How can a small helical protein cover a patch of exposed hydrophobic side chains while also satisfying the charges and backbone groups around it? That was the problem posed by a site on a bacterial HNH endonuclease, where phenylalanines and aliphatic residues lay beside a strand and several arginines.

The target sequence: MTTTTSDFRNELIRLLAKAQEFGFIAVDINAGQIHRRVGDYPGKDHRMPACCAAMLGTMTLDDEIVVQPPSGKGARLTIRYRLPRPPVK

The starting binder, 89 residues long: QESLKERIEYAEKGLSKGQDLEDTFKNALYNFFIGTKDLDKFEKYYKKLMKIVKKEEKKGYSKKELRKILIKKFSKFLEEVEKELKKNQ

Computed backbone of the complex, before any changes:
């Protein structure tokens, strides 16, 4: 079973909701840590591009990339998300 | 191990750029827990970490000295948390 961008996006949404519960008004999320949580990182089914795509695709204009890896899609990618999130559509 | 180094580097860089102490360590610790099975324990350990941070803030160190001290204590704190989490697995 291959971990998809949708799987990473769903877990990111849960982590942002949890951060809001813990009192964050903005939270930094690291791609390597999400990948460890959802998939095998490091491992055979390394899906870092899908993980980074989910993180980038979830950004609004109020969010900020605070660590940009050289490739743009590496494990060091870290994004600051503003909370609460805007409504989904 | 490498997750610990990444969290410590994140914290060190954030503090050197003038990021708030509490925000920096809160985010570093949250990302550490994202990579574990024990995300629900975040608040317990955050309270412990903030006691350490606030105690050192009261000692009258320069900003530069306080950063160095807190980074060292944060590193040790994460090592101890990791040991405790593995012991309860």
């Amino acid at each position: 079973m291959t971990t998809t961008t949708s799987d990473f996006r769903n877990e990111l949404i849960r982590l942002l909701a949890k951060a809001q519960e813990f009192g964050f008004i903005a939270v930094d999320i690291n791609a390597g840590q999400i990948h460890r949580r959802v998939g095998d990182y490091p491992g055979k089914d390394h899906r870092m591009p899908a993980c980074c795509a989910a993180m980038l695709g979830t950004m609004t204009l109020d969010d900020e990339i605070v660590v940009q890896p050289p490739s743009g899609k590496g494990a060091r990618l870290t994004i600051r998300y503003r909370l609460p999130r805007p409504p989904v559509k | 191990q490498e997750s610990l180094k990444e969290r410590i580097e994140y914290a060190e860089k954030g503090l050197s750029k003038g990021q708030d102490l509490e925000d920096t360590f809160k985010n570093a610790l949250y990302n550490f827990f994202i990579g574990t099975k024990d995300l629900d324990k975040f608040e317990k350990y955050y309270k412990k970490l903030m006691k350490i941070v606030k105690k050192e803030e009261k000692k009258g160190y320069s900003k530069k000295e306080l950063r160095k001290i807190l980074i060292k204590k944060f590193s040790k704190f994460l090592e101890e948390v990791e040991k405790e989490l593995k012991k309860n697995q």

All structures and all changes in binding were computed, and none was checked by experiment. Each variant was compared with the parent sequence, the best design up to that point, and every swap was in the binder.

## Ser3Gln and Phe33Met

Ser3, in the binder's first helix, hydrogen-bonded to target Gln33, while Phe33, in the second, only grazed target Arg37. One would expect this variant, compared with the parent sequence, to bind about as tightly. Gln3 kept the hydrogen bond and added packing against target Gln33 and Arg36, and Met33 remained peripheral. The extra contact brought no evident benefit, and the parent sequence stayed.

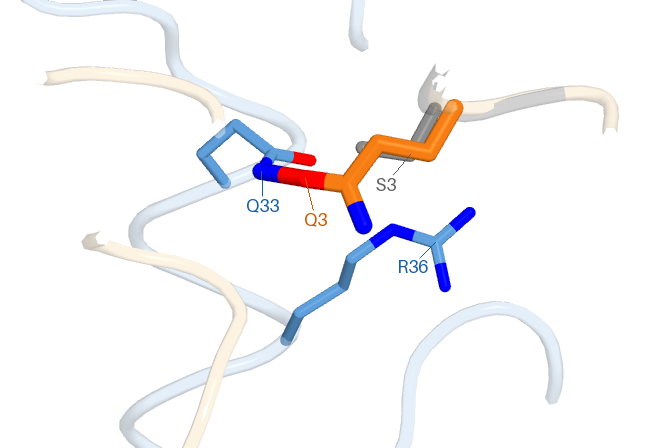
Ser3Gln beside target Gln33 and Arg36, with the old side chain gray, the new one orange and target residues blue. In every panel, a dashed line is a polar contact in that particular model; a bond that most other predictions lack is treated as absent in the text.

## Phe32Asn and Phe33Val

These second-helix phenylalanines merely brushed target Gln33 and Arg37, respectively. The predicted effect on binding was strongly unfavorable. Neither replacement made steady contact, the pose shifted, and hydrogen bonds to target Gln33, Arg80 and the Asp28 backbone disappeared. The rings may have supported the binder's own fold.

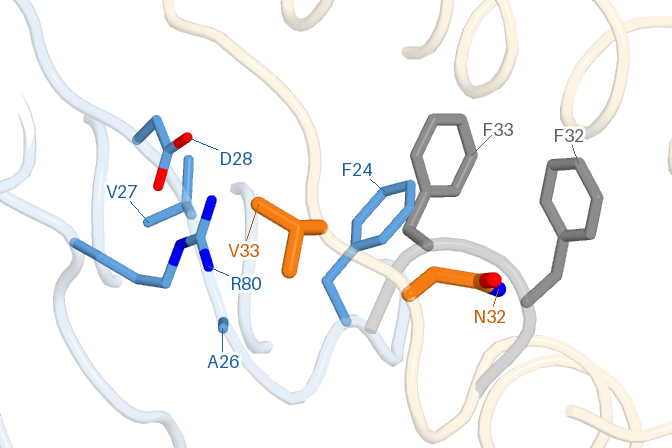
Phe32Asn and Phe33Val, with the old binder laid onto the new pose, shown with target Phe24, Asp28 and Arg80.

## Arg7Glu and Lys26Phe

Arg7, in the first helix, rested on target Asn30. Lys26, in the second, lay against target Phe24 and hydrogen-bonded to the Phe22 backbone. Judged against the parent sequence, the pair greatly diminished predicted binding. Glu7 hydrogen-bonded to target Gln33, and Phe26 touched target Phe22, Phe24 and Val27. However, binder Tyr30 and Phe42 both lost target Phe24, so the new ring perhaps displaced existing packing.

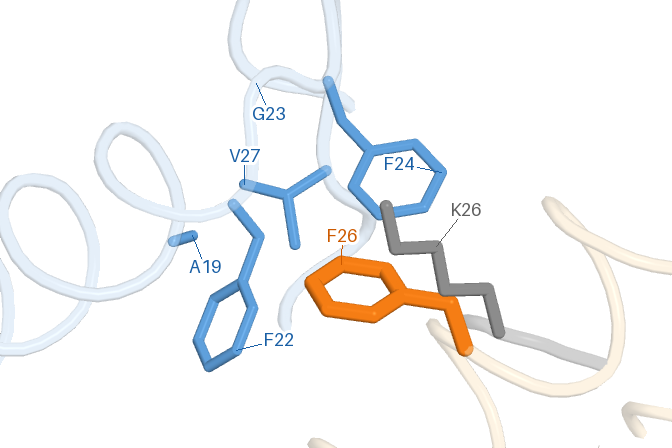
Lys26Phe with target Phe22, Phe24 and Val27.

## Phe32Gln and Leu39Tyr

Phe32 had little contact with target Gln33, and Leu39, in the third helix, leaned on target Arg37. The computed result was a large loss relative to the parent sequence. Gln32 found no steady partner. Tyr39 reached target Lys18 as well as Arg37, but binder Tyr30 lost its hold on target Ala19 and Ile29. Either added bulk or the missing phenylalanine could have been responsible.

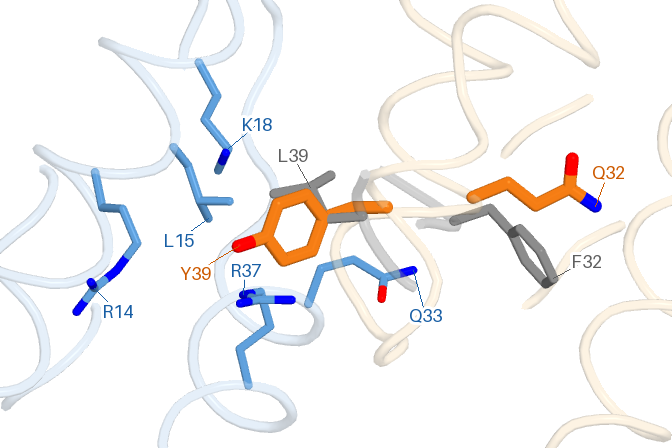
Leu39Tyr and Phe32Gln with target Lys18, Gln33 and Arg37.

## Asn27Lys and Phe42Leu

Asn27, in the second helix, packed against target Asp28 and hydrogen-bonded to its backbone. Phe42, in the third, met target Phe22 and Phe24. Carrying these swaps, the binder formed a much weaker modelled interaction. Lys27 touched target Phe24 instead, and Leu42 reached only Phe22. Giving up both a backbone bond and aromatic packing probably accounted for the decline.

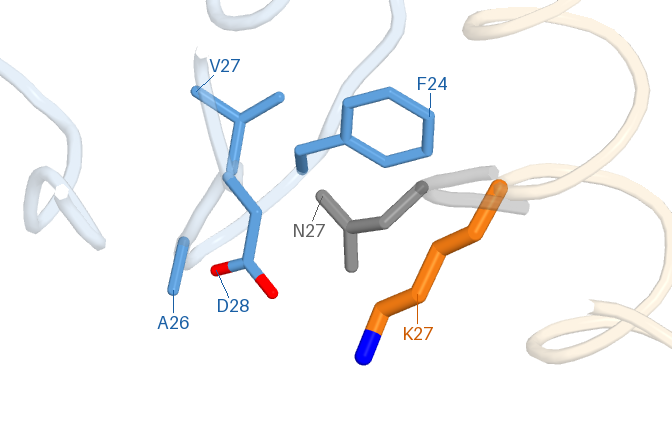
Asn27Lys with target Phe24 and Asp28.

## Glu6Asp and Glu43Met

Glu6, in the first helix, formed a salt bridge with target Arg36, while Glu43, in the third, lay on target Phe22. Next to the parent sequence, this variant was predicted to bind better. Asp6 paired with target Arg76 instead, and Met43 stayed on Phe22. A flexible, nonpolar side chain plausibly suited that ring better than a carboxylate did, although neither swap was tested alone. Both were carried into the new parent sequence.

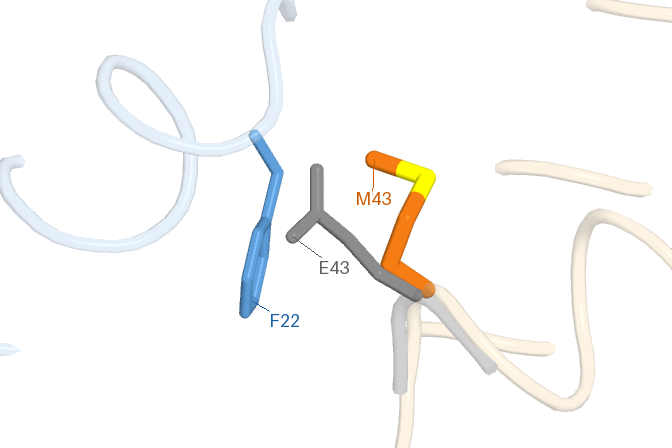
Glu43Met with target Phe22.

## Tyr30Leu and Thr36Lys

Tyr30, in the second helix, nestled among target Ala19, Phe22, Phe24, Val27 and Ile29, hydrogen-bonding to the backbone of Leu15 and Ala19. Thr36, in a loop, bonded through its backbone to target Arg37. One would expect this variant to bind more weakly than the parent sequence. Leu30 touched only target Val27, and Lys36 had no steady contact. Leucine was presumably too short to fill the pocket, and it had no hydroxyl to offer.

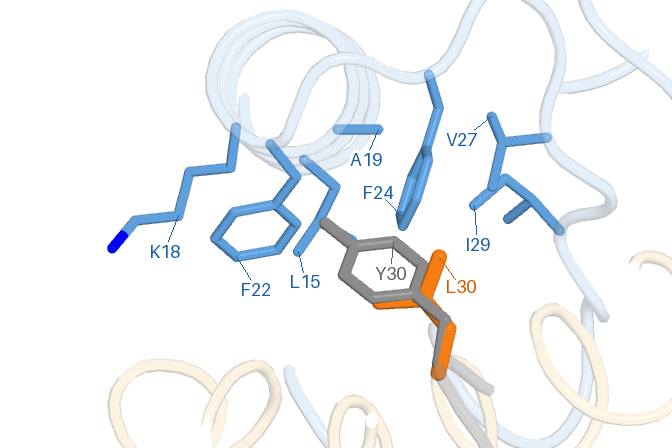
Tyr30Leu with target Leu15, Ala19, Phe22, Phe24, Val27 and Ile29.

## Ile34Tyr and Met43Tyr

Ile34, in the second helix, sat against target Leu15, Gln33 and Arg37, with a backbone bond to Arg37. Met43 covered target Phe22. The computed effect was strongly unfavorable. Tyr43 still met Phe22, while Tyr34 added contact with target Ile34 and traded the Arg37 bond for one to the Gln33 backbone. Binder Tyr30 lost target Ile29, suggesting that extra bulk disturbed the fit.

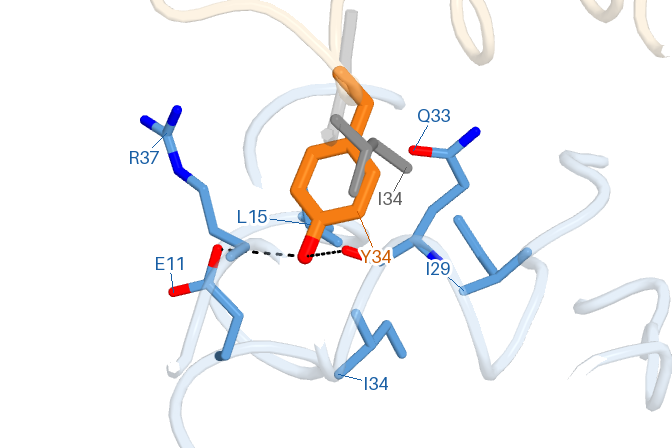
Ile34Tyr with target Leu15, Gln33, Ile34 and Arg37.

## Lys26Leu and Asn27Gln

In the parent sequence, Lys26 rested on target Phe24 and Asn27 held the target's Asp28 backbone. These swaps conferred sharply diminished predicted binding. Leu26 kept Phe24, and Gln27 gained contacts, including a bond to the target's Ala26 backbone. Binder Tyr30 again lost target Ile29, but the contacts did not readily explain so large a drop.

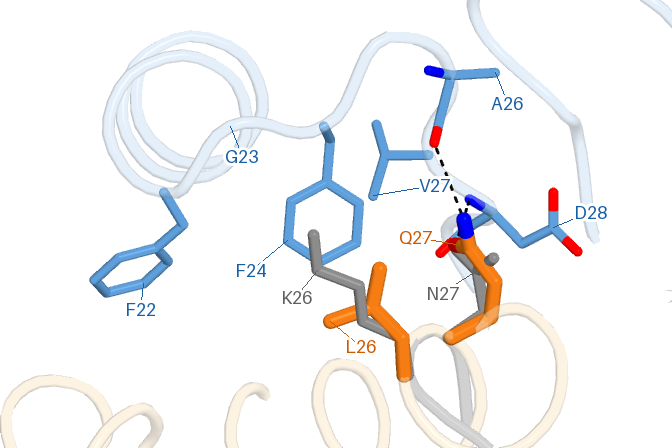
Lys26Leu and Asn27Gln with target Phe24, Ala26, Val27 and Asp28.

## Glu9Gln and Phe33Trp

Glu9, in the first helix, made a salt bridge with target Arg76, and Phe33 skimmed target Arg37. The modelled result was a heavy loss relative to the parent sequence. Neither new residue made steady contact, and binder Tyr30 lost its bond to target Ala19. Removing the charge may have hurt, as may accommodating the larger ring.

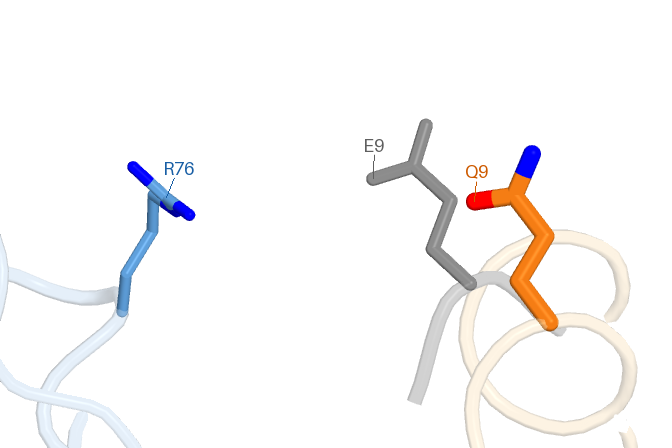
Glu9Gln with target Arg76.

## Ser3Ala and Lys26Pro

Ser3 hydrogen-bonded to target Gln33, and Lys26 lay along target Phe24. With these swaps, the predicted interaction was far weaker than that of the parent sequence. Ala3 could not make the hydrogen bond, though Pro26 still touched Phe24. Proline lacks a backbone amide hydrogen and may have strained the second helix.

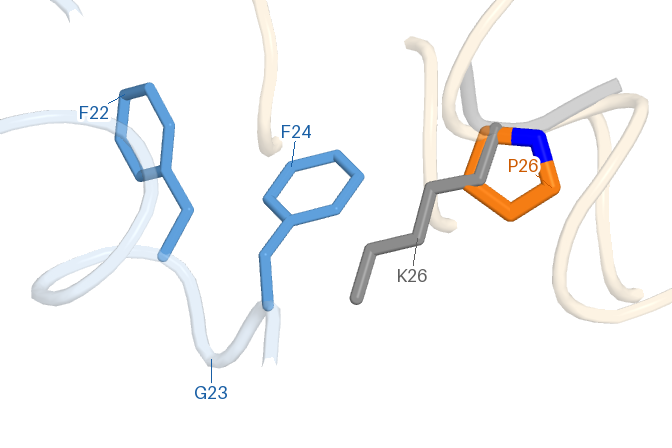
Lys26Pro with target Phe22 and Phe24.

## Arg7Lys and Tyr30Phe

Arg7 touched and hydrogen-bonded to target Asn30, while Tyr30 filled its hydrophobic pocket and bonded to the target's backbone. Next to the parent sequence, this variant bound worse in the calculations. Lys7 moved onto target Gln33. Phe30 preserved the packing but lost the bonds to target Leu15 and Ala19. This suggested that the hydroxyl mattered, though the swap at position 7 could have contributed.

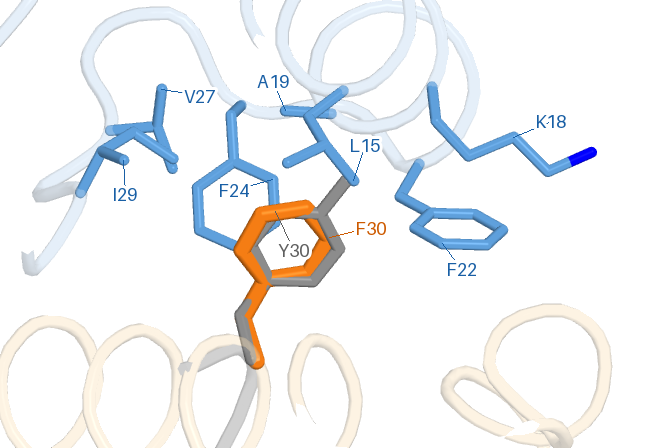
Tyr30Phe with target Leu15, Ala19, Phe22, Phe24, Val27 and Ile29.

## Asp6Glu and Phe33Trp

Asp6 paired with target Arg76, and Phe33 sat at the fringe of target Arg37. One would expect this variant to bind much more weakly than the parent sequence. Glu6 had no steady partner, and Trp33 remained marginal. Both tryptophan variants had now fared badly, hinting at too much bulk, although each had also lost a salt bridge.

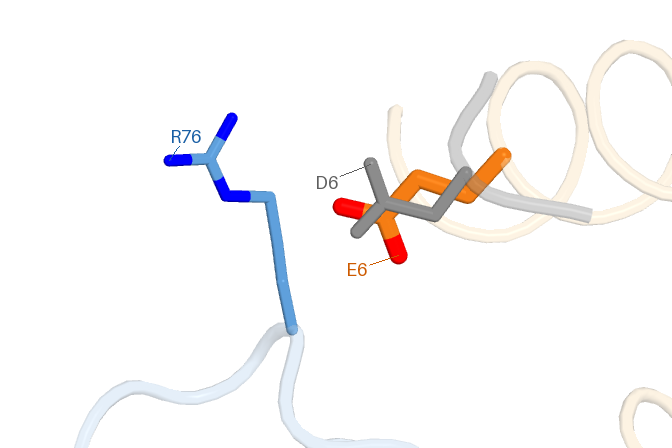
Asp6Glu with target Arg76.

## Asp6Ser and Asn31Thr

Asp6 bridged to target Arg76. Asn31, in the second helix, hydrogen-bonded to the backbone of target Asp28 and Asn30, and through its own backbone to target Gln33. The predicted effect was severely unfavorable. Ser6 made no steady contact, and Thr31 kept only the Gln33 bond. Threonine probably could not replace an amide that reached two points on the target's strand.

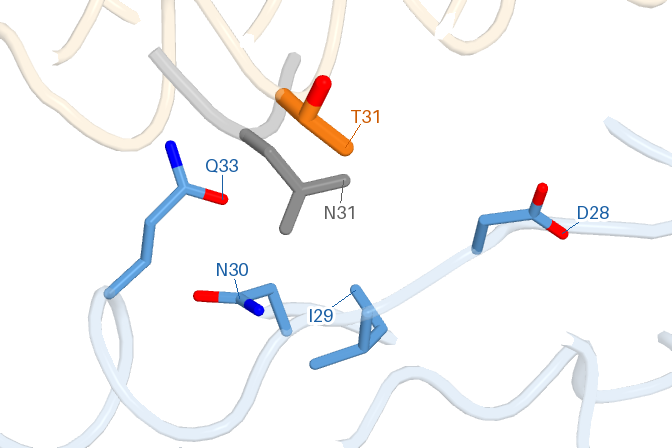
Asn31Thr with target Asp28, Asn30 and Gln33.

## Arg7Met and Gln19Glu

Arg7 engaged target Asn30, while Gln19, in a loop, hydrogen-bonded to target Arg80. Judged against the parent sequence, the pair improved predicted binding. Met7 settled on target Gln33, Glu19 formed a salt bridge with Arg80, and binder Asp6 gained one with target Arg36. Binder Lys13 came close to the like charge of target Arg76. Making the binder more negative likely suited these arginines overall, though the credit could not be divided. Both swaps entered the parent sequence.

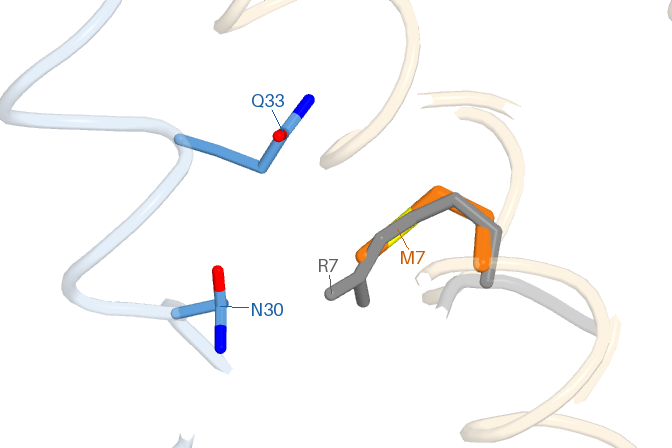
Arg7Met with target Asn30 and Gln33.

## Glu2Trp and Met43Val

Glu2, early in the first helix, scarcely reached target Arg36, and Met43 lay on target Phe22. The computed result was a loss relative to the parent sequence. Trp2 remained peripheral and Val43 still touched Phe22, but binder Ser3 and Asp6 lost target Arg36. The broken salt bridge or valine's shorter reach may have been the cost.

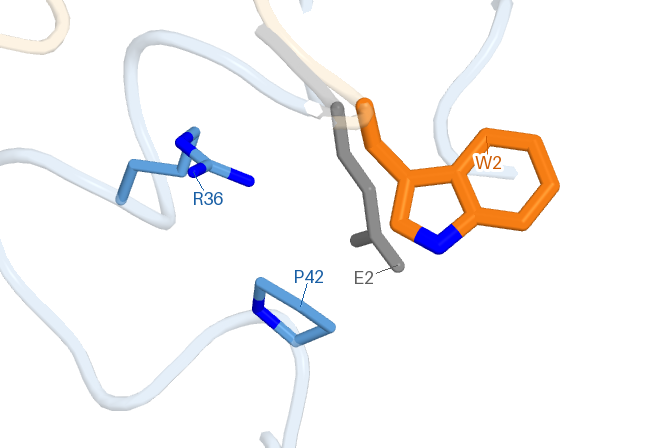
Glu2Trp with target Arg36 and Pro42.

## What this target wanted

The best design carried Glu6Asp, Arg7Met, Gln19Glu and Glu43Met. It was predicted to bind far better than the start, with a confidently modelled interface.

Its sequence: QESLKDMIEYAEKGLSKGEDLEDTFKNALYNFFIGTKDLDKFMKYYKKLMKIVKKEEKKGYSKKELRKILIKKFSKFLEEVEKELKKNQ

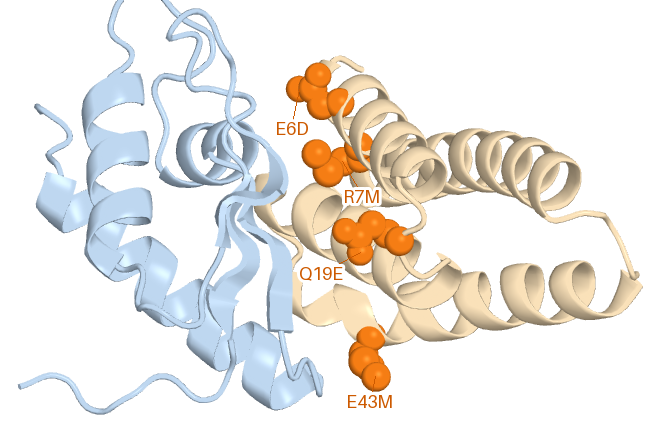
The whole final complex, with the target pale blue, the binder pale orange and side chains that differ from the start as orange spheres.

Because swaps came in pairs, preferences at single positions remained inferences. At the center, the predictions favored binder Tyr30, with its ring in the hydrophobic pocket and its hydroxyl on the target's backbone. They favored the short amides of binder Asn27 and Asn31 along the target's strand. Around these, binder Ile34 and Leu39 supplied aliphatic packing near target Arg37, while binder Phe42 and Met43 covered target Phe22.

At the rim, the predictions favored acids at binder positions 6, 9 and 19, facing target Arg36, Arg76 and Arg80, with methionine at 7 and a hydrogen-bonding side chain at 3 beside target Gln33. They disfavored variants that replaced binder Lys26 or Phe32, put larger rings at 33, 34 or 39, or gave up bonds to the target's backbone. Additional contacts alone did not reliably improve predicted binding.